A minibinder against the bacterial UPF0235 protein GWN00_26700

The target, UPF0235 protein GWN00_26700: MQKFKITNAEGGAAFQVMVTPNANTNQLIGKENDVVQIDLKVVSNHAAIDRALVAFLAEKLGLSLEKIAITAGKSVEKRVVIVMGITPEEVEERLFR

The starting design, a 63-residue helical minibinder: MRALRSLIRTLFEFFDPLRVRFEELRARVGSSEEDEEEVAYRVLSEFFSPESVESIRRLARAQ

Computed backbone of the complex, before any changes:
Amino acid sequence: MQKFKITNAEGGAAFQVMVTPNANTNQLIGKENDVVQIDLKVVSNHAAIDRALVAFLAEKLGLSLEKIAITAGKSVEKRVVIVMGITPEEVEERLFR
Amino acid sequence: MRALRSLIRTLFEFFDPLRVRFEELRARVGSSEEDEEEVAYRVLSEFFSPESVESIRRLARAQ
């Protein structure tokens, strides 16, 4: 099984996500190079992508929207997701079970 | 704030330069909780977009 990088935070977890916008469905594709790959049926606009991503992850993880933050570095195209109220082990189970 | 500090430390795992910059600015500012919070958001703004910083702020407030 390919290594999934997920950081344990007090009361939460963090992991990297790559979004493919303009997809036909909202779908968790899997993980590649320790990054979670997600297709979203959303236009290629940063704010729209982040809103759709939060909604998708909230449903997949069983979390309320305010427990999720999306960050993107100025020089990095990948997003880091921080979730609270869930452990790294629970995140992996709910995303990849 | 404890929640904010925890969130920033989590981000260190993904952005090595973030920890270095945070420690540099914290060492130059007083140790009050308000000063530390200001340094934290200032450093986050150096590395992340305003939308990302606001996302972190909202998460920290919800804790």

The site lay mainly on the target's β-strands. Target Ala69, Val80, Ile82 and Met84 offered a nonpolar surface, bordered by Thr71 and the accessible backbone of Ile70 and Ala72. The binder covered it with Leu7, Leu11 and Phe14 from helix 1, Phe15 and Phe48 from loops, and Ile56 and Leu59 from helix 4, while its Ser52 and Ser55 hydrogen-bonded to the target backbone. All structures and changes in binding described here were predicted by computation, and none was measured.

The first variant combined p.Phe15Tyr, in the loop after helix 1, with p.Pro17Asp and p.Arg28Glu in helix 2. Predicted affinity increased, and this became the current lead. Binder Tyr15 kept the ring's contact with target Val80 and added a hydrogen bond to target Thr71, while binder Ser52 switched its backbone partner from Ala72 to Ile70. Neither helix 2 position had a lasting contact before or after. The tyrosine was the most visible explanation, but its share of the gain could not be isolated.

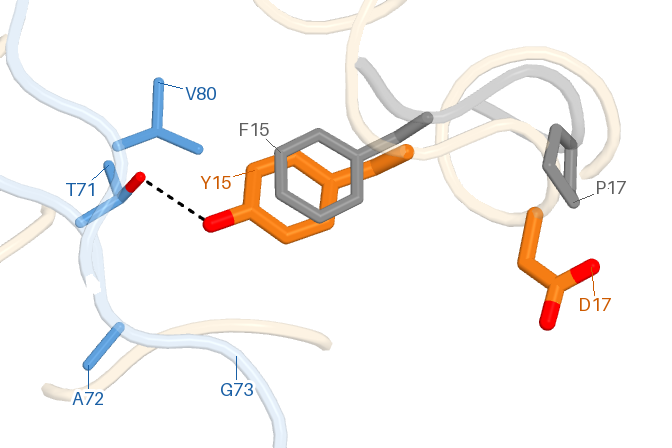
The mutations p.Phe15Tyr and p.Pro17Asp, with old side chains in gray, new ones in orange, and target Thr71, Ala72, Gly73 and Val80 in blue. These views use one predicted model apiece and draw its polar contacts as dashes; the text goes by what most predictions agree on, which may be fewer bonds.

In helix 2, p.Val20Ala left predicted affinity essentially unchanged and was not kept. Neither valine nor alanine engaged the target. Binder Arg2 reached target Met84 as binder Leu7 and Gln63 lost contacts in that area, with no evident net effect.

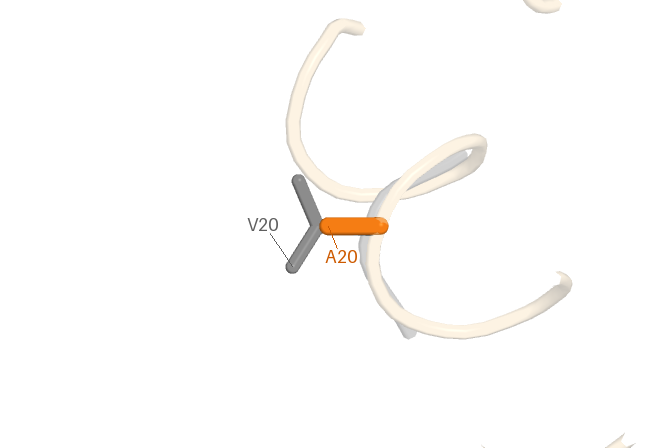
The mutation p.Val20Ala, with no target residue near enough to be drawn.

Aromatic residues entered helix 4 and the tail beyond it through p.Arg58Phe, p.Leu59Tyr and p.Gln63Phe. Predicted affinity decreased sharply, and the variant could not be placed reliably on the target. In the current lead, binder Arg58 had only grazed target Glu66 and binder Gln63 had rested on Met84, whereas Leu59 had fitted among target Lys67, Ala69, Ile82 and Met84. A tyrosine may have been too bulky for that space, although the other mutations could also have contributed.

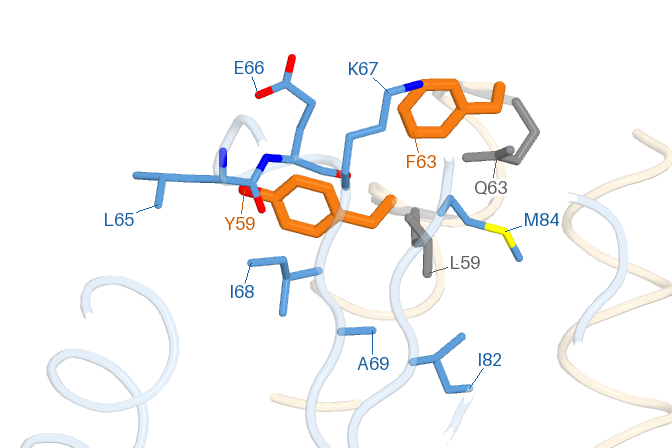
The mutations p.Leu59Tyr and p.Gln63Phe, laid onto the earlier design's pose near target Glu66, Lys67, Ala69, Ile82 and Met84.

A large decrease in predicted affinity followed when the loop mutations p.Tyr15Phe and p.Gln63Leu were combined with p.Ser52Asp in helix 4. No dependable complex emerged. The reversion removed the hydroxyl that had bonded to target Thr71, and leucine replaced the glutamine beside target Met84. Aspartate, unlike serine, normally cannot donate a side-chain hydrogen bond, so it may have suited the backbone at target Ile70 poorly. These effects could not be separated.

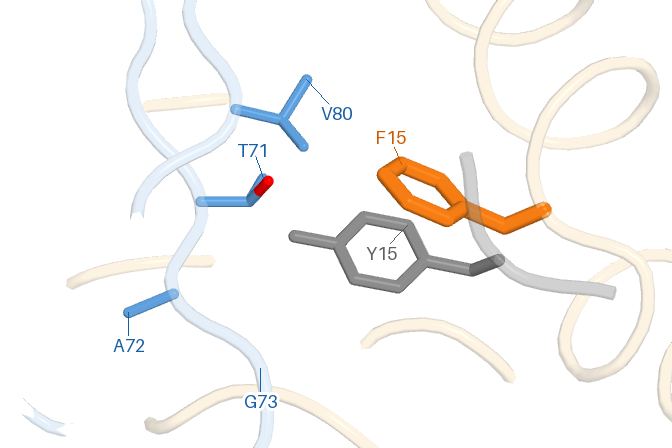
The mutation p.Tyr15Phe beside target Thr71, Ala72, Gly73 and Val80.

With p.Phe48Leu in the loop before helix 4, and p.Ser55Asp and p.Leu59Arg within that helix, predicted affinity decreased greatly. Binder Phe48 had spanned target Thr71, Ala72 and Gly73, but leucine reached only Thr71. Binder Asp55 lost the serine's hydrogen bond to the backbone of target Ile70. Binder Arg59 bonded to the backbone of target Glu66 and Ile68, yet retained only Ala69 of the leucine's packing partners. New hydrogen bonds, here and at target Ala72, apparently did not repay the lost interactions.

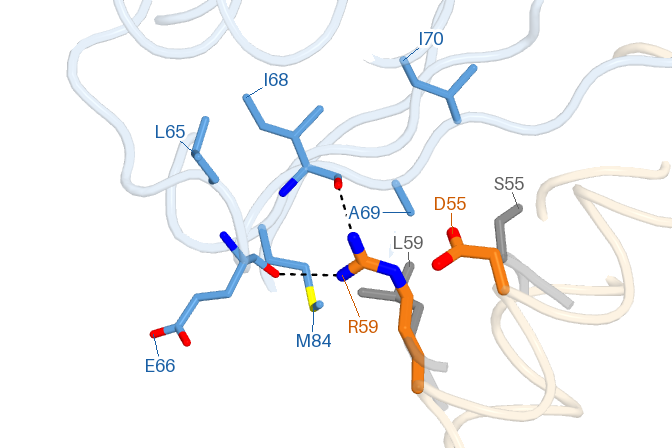
The mutations p.Leu59Arg and p.Ser55Asp near target Glu66, Ile68, Ala69, Ile70 and Met84, with the old binder laid onto the new pose.

The helix 1 mutation p.Ser6Ala made no appreciable difference to predicted affinity, so the current lead stood. The serine had hydrogen-bonded to target Glu10, which alanine scarcely reached. Binder Ser55 also lost its bond to target Ile70, while binder Glu13 and Tyr15 gained bonds to target Thr7 and Gly73, respectively. The Glu10 bond was probably either worth little or compensated by these shifts.

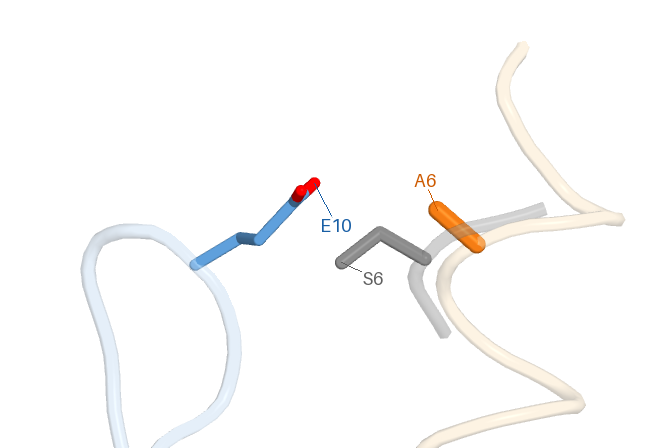
The mutation p.Ser6Ala beside target Glu10.

Combining p.Phe48Met in the loop with p.Ile56Phe and p.Arg58Phe in helix 4 decreased predicted affinity. Methionine, like leucine before it, touched target Thr71 but left Ala72 and Gly73 uncovered, suggesting that a flat ring better matched this stretch. Binder Phe56 lay against target Ile82 where isoleucine had met Thr71, and binder Phe58 settled against target Glu66. No single mutation could be assigned the loss.

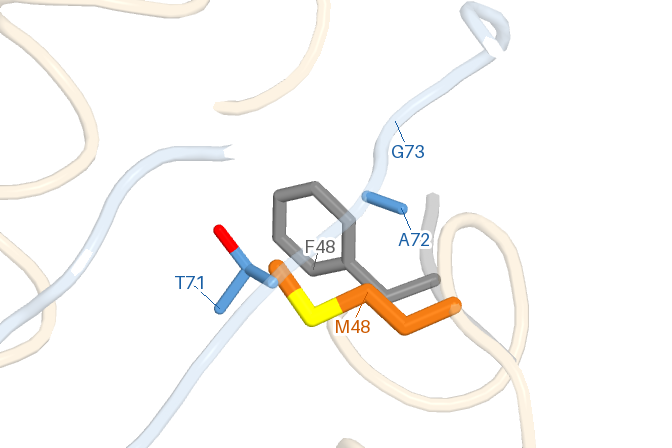
The mutation p.Phe48Met beside target Thr71, Ala72 and Gly73.

Near the binder's amino terminus, p.Arg2Thr increased predicted affinity and was carried into the current lead. Arginine had made no persistent contact, whereas threonine lay against target Met84. A short side chain bearing a methyl group plausibly suited methionine better than a long, charged one. Binder Leu7 lost its contacts with target Ile82 and Met84 at the same time, so the gain was not simply a matter of added packing.

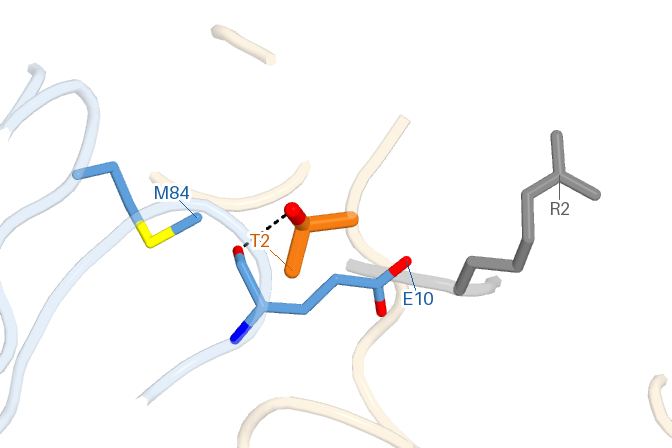
The mutation p.Arg2Thr near target Glu10 and Met84, with the old binder laid onto the new pose.

After p.Glu13Gln in helix 1, predicted affinity held steady, and glutamate was retained. Glutamine preserved the contact with target Thr7 and added a hydrogen bond to it. Such a bond can yield little when it merely replaces bonds to water.

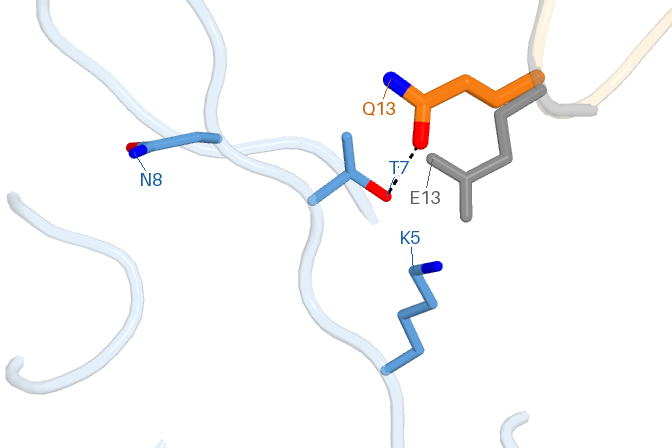
The mutation p.Glu13Gln beside target Lys5, Thr7 and Asn8.

A variant carrying p.Thr10Val and p.Leu11Ile in helix 1, together with p.Phe48Lys in the loop, showed a steep decrease in predicted affinity. Binder Val10 still met target Ala9. Binder Leu11, however, had bridged target Thr71, Val80 and Ile82, and isoleucine kept only Ile82. Binder Lys48 touched target Gly73 in place of Thr71 and Ala72, and binder Thr2 left target Met84. Poorer coverage around Thr71 was a likely cause, and the isoleucine illustrated how differently an isomer can pack.

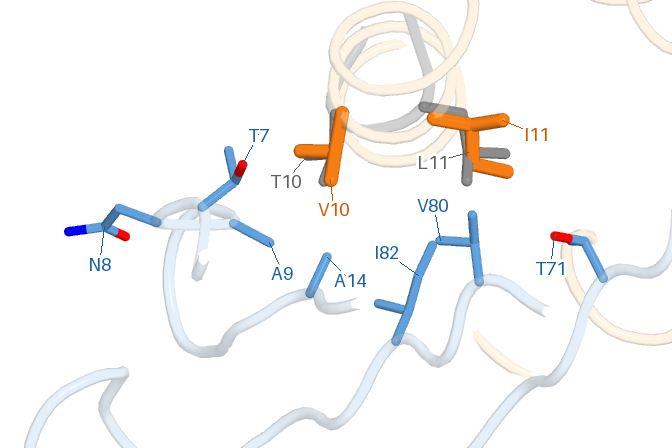
The mutations p.Leu11Ile and p.Thr10Val near target Ala9, Thr71, Val80 and Ile82.

The single mutation p.Ile56Asn, in helix 4, increased predicted affinity and joined the current lead. Isoleucine had simply leaned on target Thr71, whereas asparagine hydrogen-bonded to it. The amide probably gave the threonine's hydroxyl a well-placed partner within the interface. Binder Leu7 and Thr10 also came onto target Ile82, and binder Phe48 onto Gly73. The gain came even though binder Tyr15 lost its bond to target Thr71 and binder Ser52 its bond to Ile70.

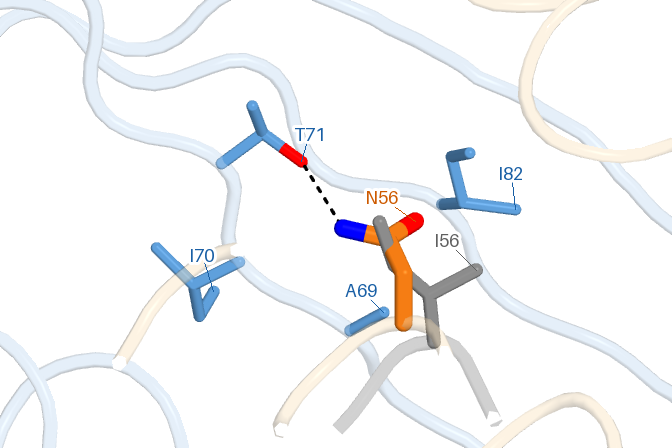
The mutation p.Ile56Asn among target Ala69, Ile70, Thr71 and Ile82.

When p.Glu13Gln was repeated on this background, predicted affinity decreased sharply, and the binding mode became uncertain. Binder Glu13 had touched target Thr7 and bonded through its own backbone to target Lys5. Glutamine could in principle do both, so the contacts did not explain why a previously neutral mutation now fared so badly.

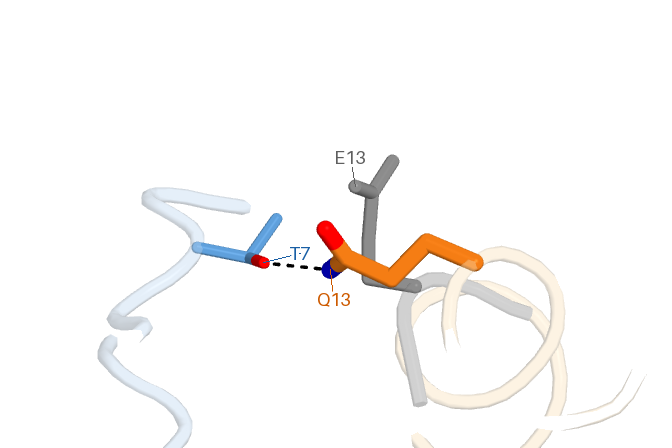
The mutation p.Glu13Gln beside target Thr7.

At the binder's first residue, p.Met1His brought a large decrease in predicted affinity, with no trustworthy placement on the target. The methionine had made no stable contact, leaving no clear structural reason for the result.

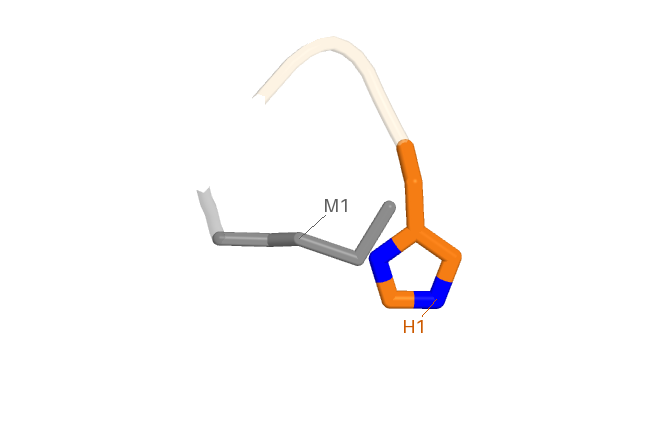
The mutation p.Met1His laid onto the earlier design's pose, with no target residue near enough to be drawn.

Removing a hydroxyl from helix 4 through p.Ser55Ala greatly decreased predicted affinity. Alanine touched target Ala69 but could not reproduce the serine's hydrogen bond to the backbone of Ile70. Binder Thr10 and Ala62 also lost their contacts with target Ile82 and Glu66. The serine probably helped to position the helix along the strand, although the same bond had lapsed without penalty in the p.Ser6Ala variant, so its value may have depended on the background.

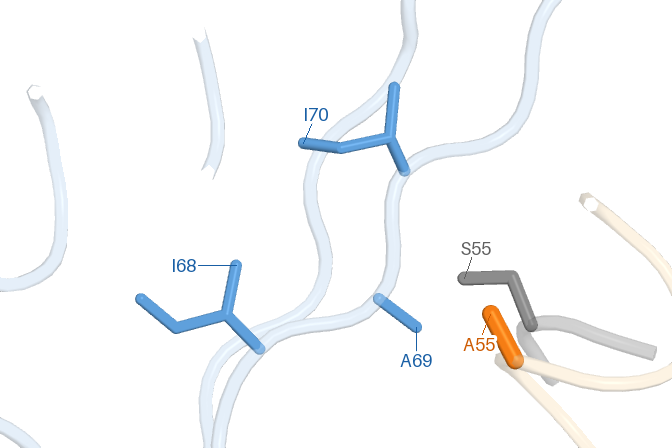
The mutation p.Ser55Ala beside target Ile68, Ala69 and Ile70.

The mutations p.Met1His, p.Glu13Gln and p.Val20Ala were then combined across the amino terminus and the first two helices. Predicted affinity decreased heavily, and no convincing complex was obtained. Of the replaced residues, only binder Glu13 had consistently touched the target. The result agreed with the separate trials of the first two mutations on this background, and was equally unexplained by the contacts.

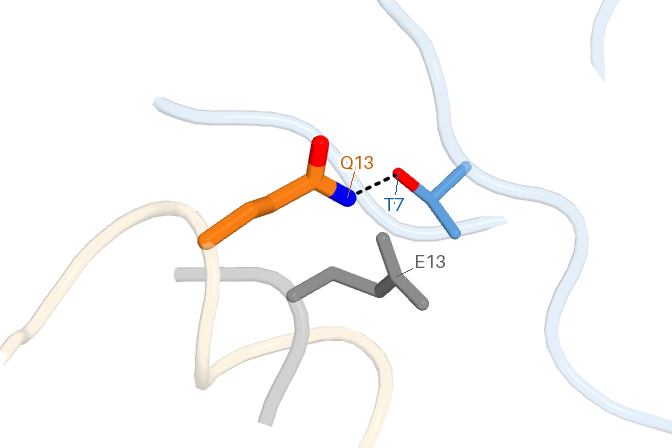
The mutation p.Glu13Gln in the combined variant, beside target Thr7.

Enlarging the ring in the loop after helix 1 with p.Tyr15Trp caused a large decrease in predicted affinity. The tyrosine had lain against target Gly73 and Val80. An indole may not have fitted there, but the variant's position was too uncertain to show this.

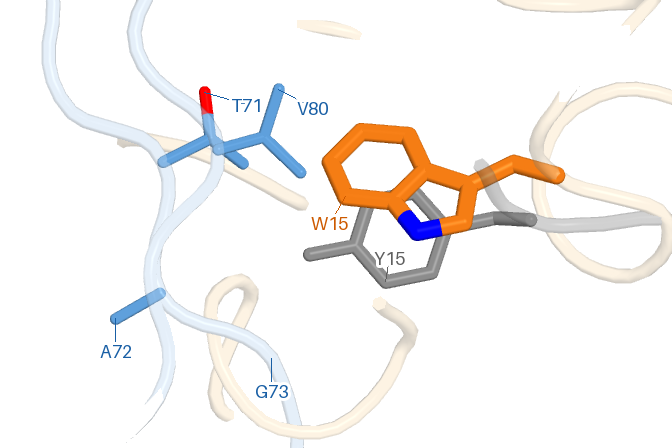
The mutation p.Tyr15Trp, laid onto the earlier design's pose near target Thr71, Ala72, Gly73 and Val80.

Shrinking the same side chain with p.Tyr15Ser also decreased predicted affinity greatly and left the complex unresolved. Serine retained a hydroxyl but lacked the ring that had covered target Gly73 and Val80. Together, these variants suggested that the position called for a ring of about tyrosine's size.

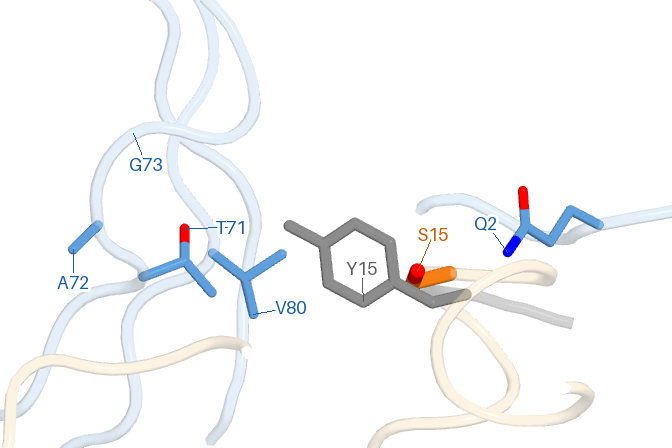
The mutation p.Tyr15Ser near target Gln2, Thr71, Ala72, Gly73 and Val80.

With p.Ala3Thr in the amino-terminal loop, predicted affinity stayed about the same, and the mutation was not adopted. Neither residue held a contact with the target. Binder Thr2 gained a hydrogen bond to target Asn8, while binder Phe14 drew away from target Lys5.

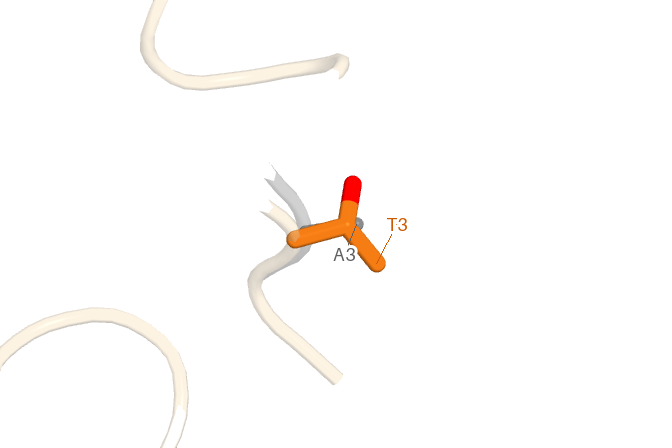
The mutation p.Ala3Thr, with no target residue near enough to be drawn.

The best design overall carried p.Arg2Thr, p.Phe15Tyr, p.Pro17Asp, p.Arg28Glu and p.Ile56Asn. Its predicted affinity was far higher than that of the starting design, and its interface was modelled with confidence.

The final sequence: MTALRSLIRTLFEFYDDLRVRFEELRAEVGSSEEDEEEVAYRVLSEFFSPESVESNRRLARAQ

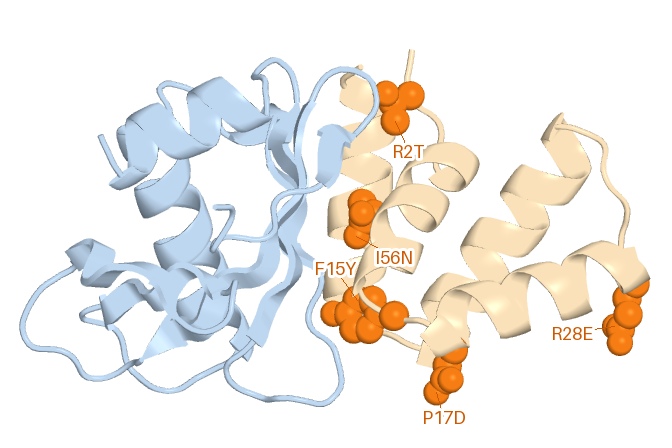
The whole final complex, with the target in pale blue, the binder in pale orange, and side chains that differ from the start as orange spheres.

The predictions favored a binder that covered the target's strands with closely fitting nonpolar side chains. Binder Leu7 and Leu11 lay over target Ile82, binder Phe14 over target Ala14 to Gln16 and Val80, and binder Leu59 among target Lys67, Ala69, Ile82 and Met84. Single aromatic rings were preferred around target Thr71 to Gly73, with tyrosine at binder position 15 and phenylalanine at 48. Along helix 4, the favored partners for the target's polar groups were small and neutral: serines at 52 and 55 for the backbone, and asparagine at 56 for Thr71. At the periphery, threonine was preferred to arginine at binder position 2, though it was not among the final interface contacts.

The predictions disfavored a much larger or smaller residue at binder position 15, loss of the hydroxyl at 55 and, for unclear reasons, histidine at 1 or glutamine at 13 in the final background. On the weaker evidence of combined mutations, they also argued against aspartate at binder positions 52 and 55, and against replacing binder Leu11, Phe48 or Leu59.